# Side-chain swaps in a minibinder for phosphoribosyl-ATP pyrophosphatase

The target, phosphoribosyl-ATP pyrophosphatase: MNDDAPDPADADPAPAPADAEQTPDSEILDDLFAVIESRKAELPADSYTASLFTHEKGDNAVLEKLGEETTELVLAAKDDDTEEIAHEAADIVYHMLVLLSMKGMDLEDLRRELQERY

The starting minibinder, 92 residues long: SNYTAEELDRIIERLDRMLSGEDRALIALIVLRAAKTSRSPEEFRRNQRVEVSEVAREFGVDERYLRRKHNIFEEMYRMKKLRRAVAPERWV

Predicted starting complex, target first:
């Protein structure tokens, strides 16, 4: 599938850490947003992200997810379930990025707001 | 659980369809009010039971109905945790 593969004929091999326990990717949000945009444009079958962009509820599908995940984050926080807290927080961030894409916005809109207020 | 990922996905979807937007809004209120006053996981669970009754009364919603919807939301939350334990989920 072309959306998952680089052009291997032109790529130089570059050993990269494969272990998920390595230092977190500082560009992960940019990478995730780029993939979200790719799914919006290509709408491949079997992609959860693509399904959000074609959902019969329109952007309400994402808005409902954000409300639900926030409630679950509160549940996880009150239980001191750190694994679940991380999971729910990641789901919130992901769906926020989808919403930005649906509204024709990008990650720079978010960065600008954060920089103005920290 | 002996459920496959696909079976859990179907159970979660069925539970999700049983909750309206209004149900979810009232459940969120229940959870937030319970969280505000609790100091432990056990107190949080007790406070949620109390807040179901209080929210139902305040909004004129049948208490048995709201308790059922709150139970559905909690079951869905538990099923989602089981789903993640069975196999990784991918967004993209």
């Amino acid at each position: 599938m072309n959306d998952d593969a680089p052009d291997p004929a032109d790529a130089d091999p570059a050993p990269a850490p494969a272990d998920a326990e390595q230092t977190p990717d500082s560009e992960i949000l940019d990478d995730l947003f780029a993939v979200i945009e790719s799914r919006k444009a290509e709408l491949p079958a079997d992609s959860y992200t693509a399904s959000l962009f074609t959902h019969e509820k329109g952007d309400n599908a994402v808005l409902e997810k954000l409300g639900e995940e926030t409630t679950e984050l509160v549940l996880a926080a009150k239980d001191d379930d750190t694994e679940e807290i991380a999971h729910e927080a990641a789901d919130i961030v992901y769906h926020m990025l989808v919403l930005l894409s649906m509204k024709g916005m990008d990650l720079e809109d978010l960065r600008r707001e954060l920089q103005e207020r920290y | 659980s002996n459920y496959t990922a696909e079976e859990l996905d179907r159970i979660i979807e069925r539970l999700d369809r049983m909750l309206s937007g209004e149900d979810r809004a009232l459940i969120a209120l229940i959870v937030l009010r319970a969280a505000k006053t609790s100091r432990s996981p056990e107190e949080f669970r007790r406070n949620q039971r109390v807040e179901v009754s209080e929210v139902a009364r305040e909004f004129g919603v049948d208490e048995r109905y709201l308790r059922r919807k709150h139970n559905i939301f909690e079951e869905m939350y538990r099923m989602k945790k089981l789903r993640r334990a069975v196999a990784p989920e991918r967004w993209v």

The site is mostly helical. Target residues T71, V74 and L75 form a largely nonpolar patch, bordered by K78 and the acidic E68, E72, D79 and E84. Binder helices 2, 3 and 4 cover this area, while the binder's tail reaches toward target Y48 and Y94.

All structures and changes in binding described here come from computation, not measurement. Each mutant is compared with the parent, meaning the best design so far, and every swap is in the binder.

## 1. Mutant R84S

What is the predicted verdict on R84S? Neutral. On helix 4, serine gives up arginine's salt bridge to target E84 but still rests against target H87. New hydrogen bonds elsewhere may offset the loss. The parent stays.

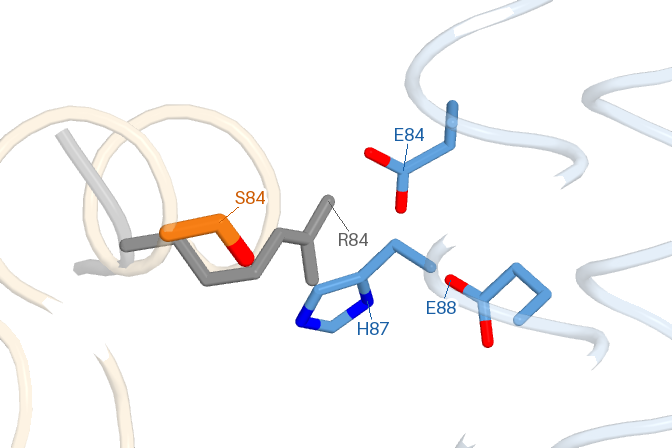
R84S beside target E84, H87 and E88, with the old side chain gray, the new one orange and target residues blue. Dashes in these pictures mark polar contacts in a single prediction; the description keeps to bonds found in a majority of the models.

## 2. Mutant A25M, N71A, M76K

Which way does predicted affinity move with A25M, N71A and M76K? It stays about level. Binder positions 25 and 71 make no lasting target contact before or after. On helix 4, K76 turns a faint contact with target E68 into a salt bridge, while binder W91 loses its backbone hydrogen bond to target Y48. None of the swaps is kept.

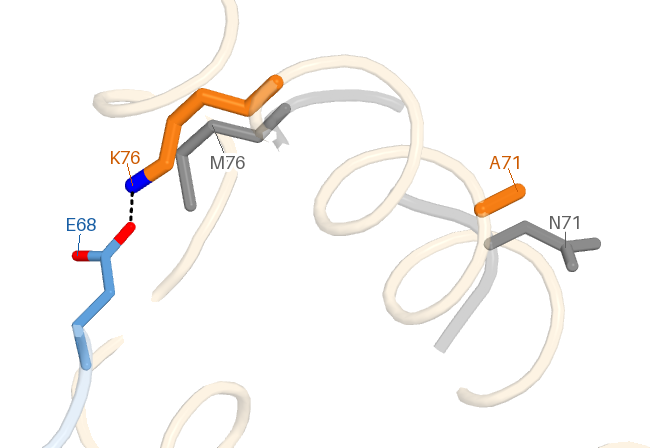
M76K and N71A, with target E68.

## 3. Mutant K81N

Does K81N make the binder less effective? Yes, it is predicted to bind less well. The helix 4 lysine lies against target E84, which asparagine hardly reaches. A long, positive side chain probably suits this acidic spot, and K81 stays.

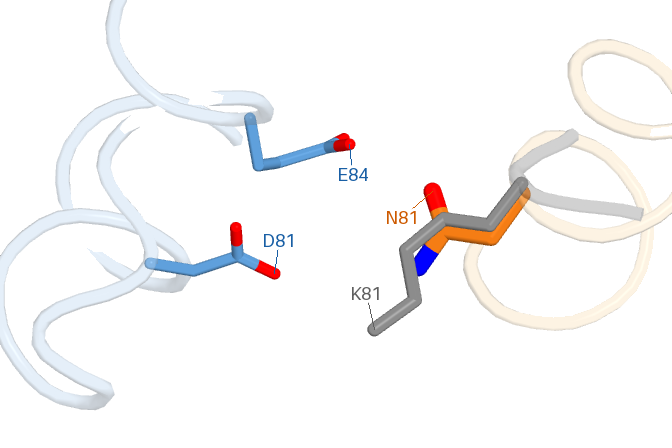
K81N, with target D81 and E84.

## 4. Mutant Y77R

How does Y77R affect the modelled bound state? Its stability is essentially unaltered. Tyrosine on helix 4 leans on target E72, L75 and E84. Arginine keeps the L75 contact and forms salt bridges to target D79 and E84, apparently an even trade of packing for charge pairing. The parent is unchanged.

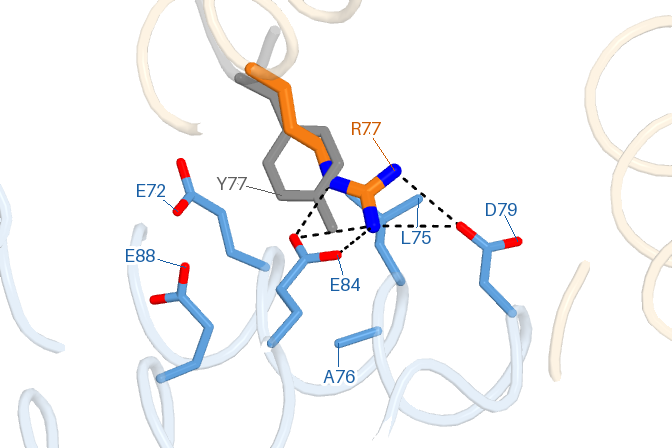
Y77R among target E72, L75, D79 and E84.

## 5. Mutant A35L, K80R, K81R

What is the verdict on A35L, K80R and K81R? Detrimental, by prediction. In the parent, A35 on helix 2 sits against target K78, and the helix 4 lysines meet target E68, E72 and E84. The mutant cannot be placed reliably on the target, so contacts cannot show which swap is responsible. All are dropped.

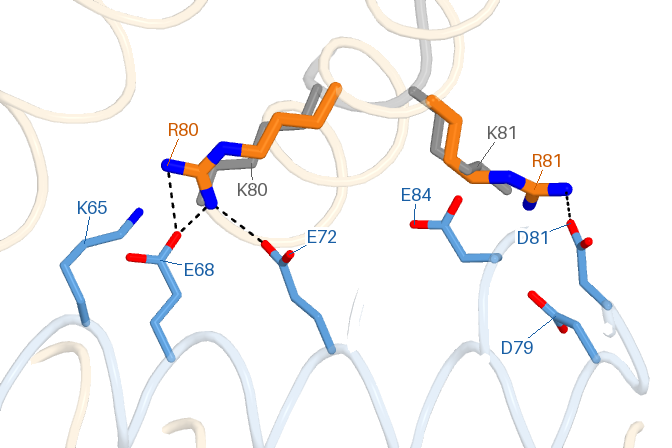
K80R and K81R, with target E68, E72, D81 and E84.

## 6. Mutant F44W, R45S, W91K

Where do F44W, R45S and W91K take the computed affinity? Almost nowhere. On helix 3, W44 retains phenylalanine's contacts with target L75 and K78, while S45 loses the salt bridge to target D79. In the tail, K91 abandons tryptophan's seat around target Y48, D91 and Y94 and pairs with target D19. The binder shifts, and the contacts do not explain why so much change costs so little. The parent stays.

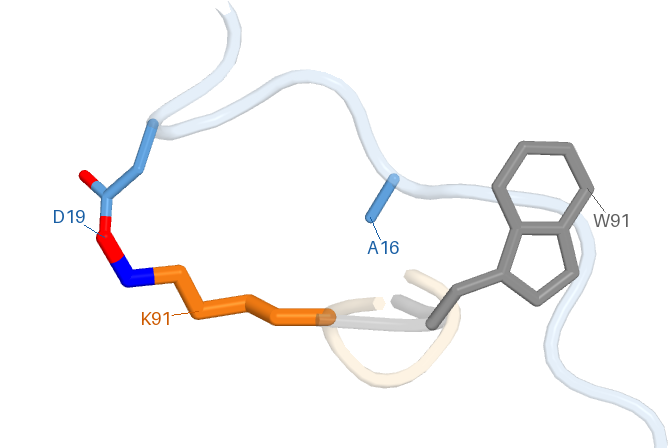
W91K near target A16 and D19, with the old binder laid onto the new pose.

## 7. Mutant S38T, K80R, K81E

Do S38T, K80R and K81E render the binder less effective? Yes, far less in the prediction. The parent's loop residue S38 hydrogen-bonds to target K78, and its lysines face the acidic border. No trustworthy arrangement emerges for the mutant. Repulsion between binder E81 and target D81 and E84 is plausible, but no swap can be singled out, and none is kept.

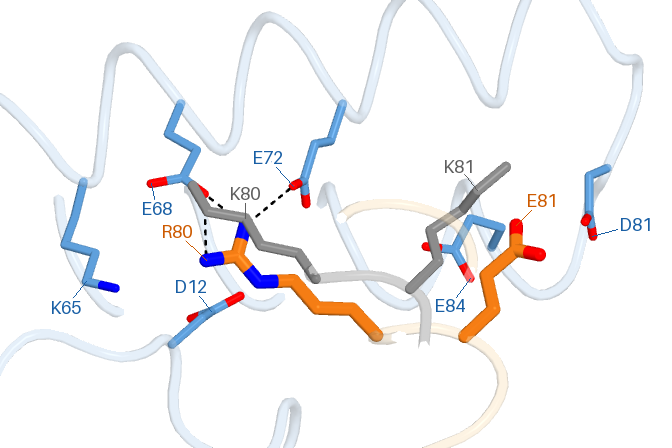
K80R and K81E, with target E68, E72, D81 and E84.

## 8. Mutant S38A

What does S38A do to the predicted bound state? Very little. This loop position loses its side-chain hydrogen bond to target K78 but keeps the one made through its backbone, suggesting that the hydroxyl is dispensable. The parent retains serine.

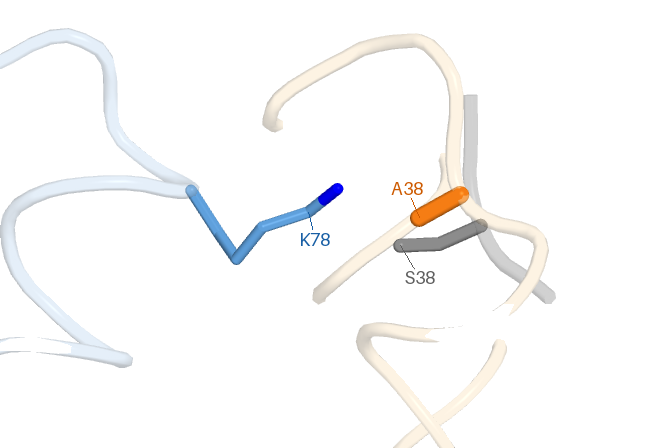
S38A beside target K78.

## 9. Mutant R24K

What is the computed verdict on R24K? Beneficial. Both residues form a salt bridge from helix 2 to target E68, so that contact alone does not explain the gain. Hydrogen bonds appear from binder Y77 to target A76 and from binder V92 to target R39, but these also arise with the neutral R84S. This mutant becomes the parent.

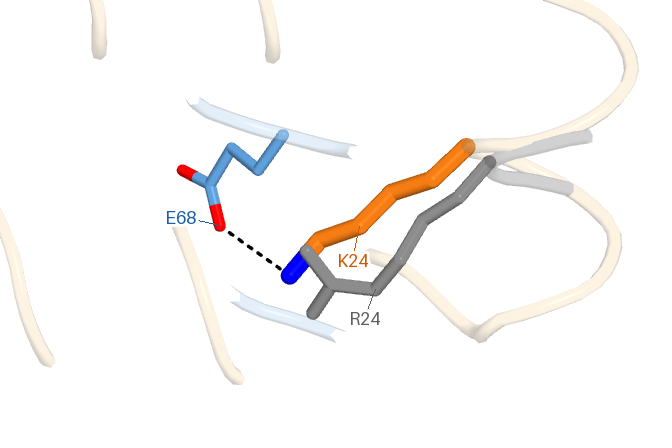
R24K beside target E68.

## 10. Mutant E74M

In which direction does E74M move the predicted affinity? Upward. Glutamate at this helix 4 position has no stable target contact, whereas methionine settles against target L75. Binder R84 also gains a hydrogen bond to target H87. Covering the leucine probably helps, as may removing a negative charge near an acidic surface. M74 joins K24 in the parent.

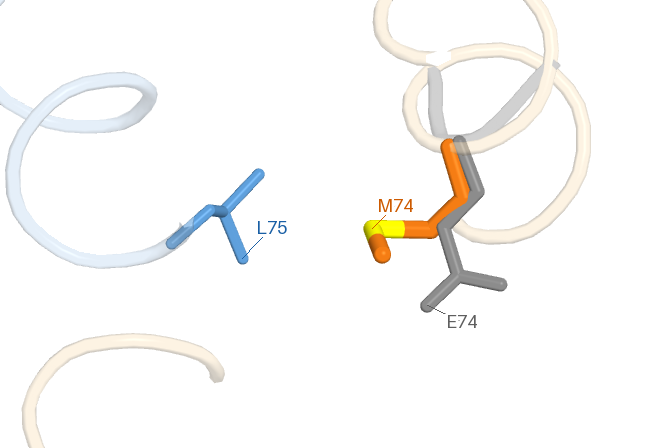
E74M beside target L75.

## 11. Mutant A35E

Is the binder less effective with A35E? Yes, weaker binding is expected. Glutamate on helix 2 touches target V74 as well as K78, but the backbone hydrogen bonds from binder positions 35 and 38 to K78 disappear. Small alanine may let the backbone approach that lysine more closely, and it stays.

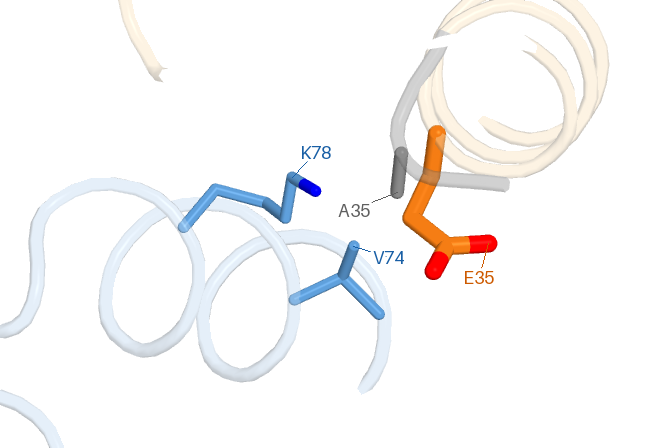
A35E, with target V74 and K78.

## 12. Mutant E89D

How would you describe the impact of E89D on the bound state? Its predicted stability hardly changes. Either acid in the binder's tail only grazes target H87, and the lost contact between binder V92 and target R39 has no evident cost. The parent stays.

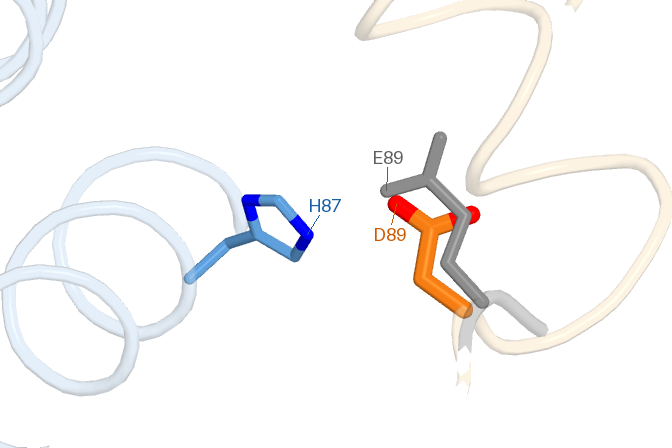
E89D near target H87.

## 13. Mutant P41N, Y77R, K81R

What is the verdict on P41N, Y77R and K81R? Neutral, as modelled. On helix 3, N41 hydrogen-bonds to target K78 and D80, where proline makes little contact. R77 adds salt bridges to target D79 and E84, and R81 adds one to E84. However, binder A35 and S38 lose their backbone bonds to target K78, perhaps cancelling the gains. The set is not kept.

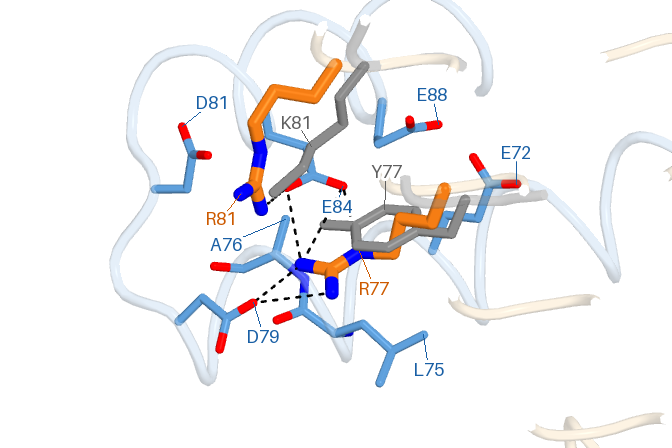
Y77R and K81R among target L75, D79, D81 and E84.

## 14. Mutant K81N

Which way does K81N move the predicted affinity of the present parent? Downward. Here lysine both pairs with target D81 and lies along target E84, while asparagine only brushes E84. As in mutant 3, reach and positive charge seem to matter, and K81 remains.

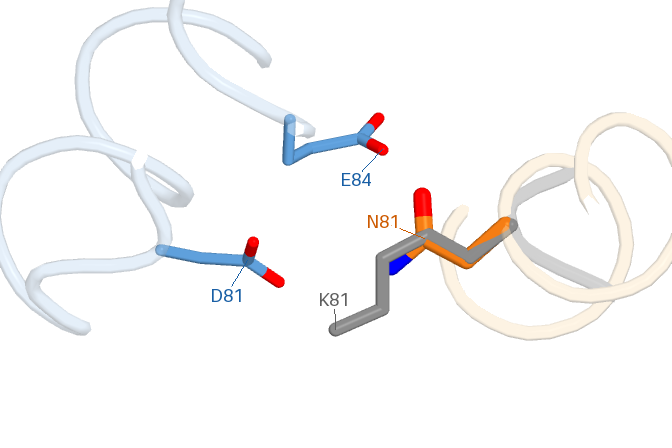
K81N beside target D81 and E84.

## 15. Mutant A28L

Does A28L leave the binder less effective? No, it is predicted to bind about equally well. Leucine on helix 2 makes fuller contact with target T71 than alanine does, while binder R84 loses its hydrogen bond to target H87. The added bulk brings no net benefit and is not kept.

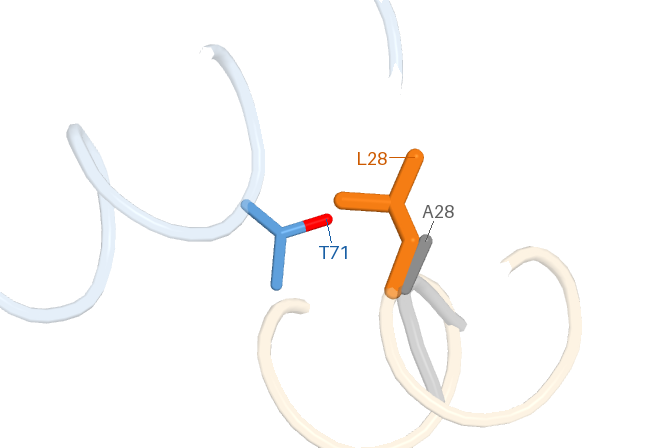
A28L beside target T71.

## 16. Mutant R90M

How does the computed bound state respond to R90M? It is practically unaltered. Arginine and methionine both merely skim target Y48, so this tail side chain probably contributes little. The parent stays.

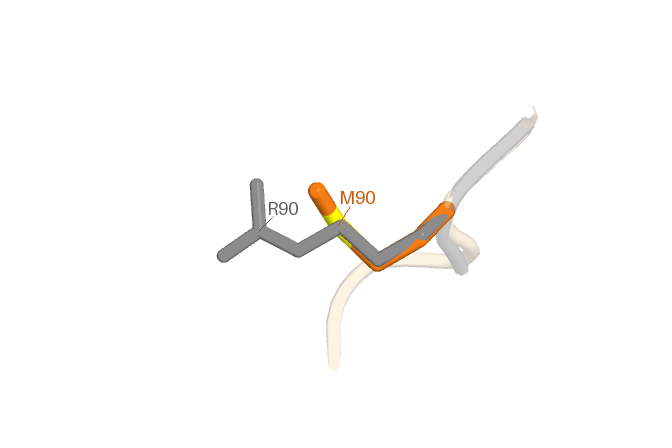
R90M, with no target residue close enough to be drawn.

## 17. Mutant V31M

What is the predicted verdict on V31M? Detrimental. Valine on helix 2 nestles among target T71, V74 and L75. Methionine loses the V74 contact, and binder Y77 loses its hydrogen bond to the backbone of target A76. The patch seems to suit a compact, branched shape, and V31 is retained.

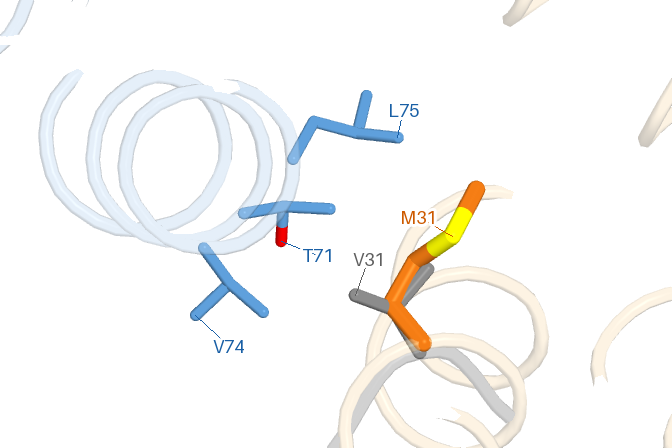
V31M, with target T71, V74 and L75.

## 18. Mutant A28G, Y77R, E89D

Where does the expected affinity go with A28G, Y77R and E89D? Upward. R77 exchanges tyrosine's contacts with target E72 and A76 for salt bridges to target D79 and E84, and binder K81 replaces R84 in pairing with E84. G28 and D89, like their predecessors, scarcely meet the target. Y77R and E89D are each neutral alone, the former in an earlier parent, and A28G is untested alone, so the credit belongs to the set. All three are carried forward.

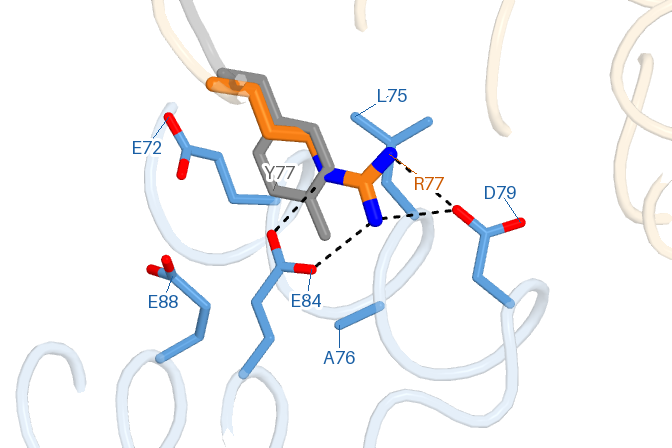
Y77R, with target E72, L75, A76, D79 and E84.

## 19. Mutant F73K

Does F73K make the binder less effective? Yes, according to the prediction. The helix 4 phenylalanine spreads across target E68, T71, E72 and L75. Lysine offers only a salt bridge to E72, the binder shifts, and binder K80 loses its pairing with target E68. The new charge pair apparently cannot replace the ring's broad packing, and F73 stays.

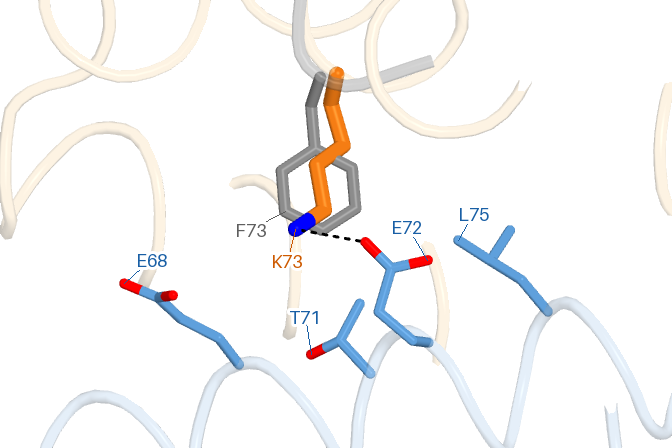
F73K among target E68, T71, E72 and L75.

## The best design and what the target wants

The best design overall is mutant 18: SNYTAEELDRIIERLDRMLSGEDKALIGLIVLRAAKTSRSPEEFRRNQRVEVSEVAREFGVDERYLRRKHNIFMEMRRMKKLRRAVAPDRWV

It carries R24K, A28G, E74M, Y77R and E89D, and is predicted to bind far better than the starting design.

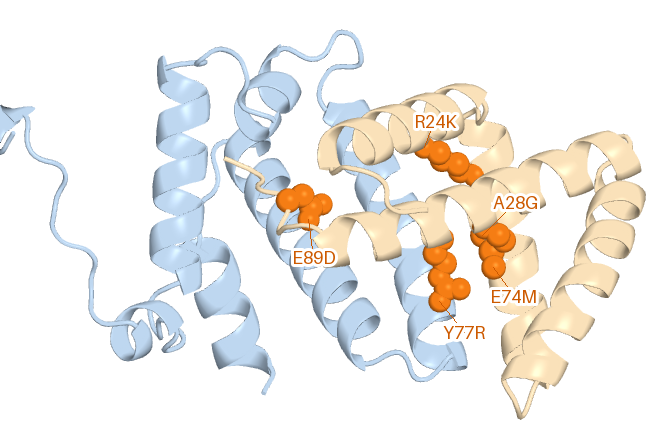
The whole final complex, with the target pale blue, the binder pale orange and side chains that differ from the start as orange spheres.

The predictions favor nonpolar cover over target T71, V74 and L75, supplied by a compact valine at binder position 31, an aromatic ring at 73 and methionine at 74. Around that core they favor long, positive side chains: binder K24 and K80 toward target E68, K81 toward target D81 and E84, and, with its accompanying swaps, R77 toward target D79 and E84. A small residue at binder position 35 appears to preserve backbone bonding to target K78. Binder W91 makes extensive contacts, although one shifted mutant manages without it.

The same predictions argue against methionine at binder position 31, glutamate at 35, lysine at 73 and asparagine at 81. An added salt bridge is not enough by itself, particularly when it displaces good packing.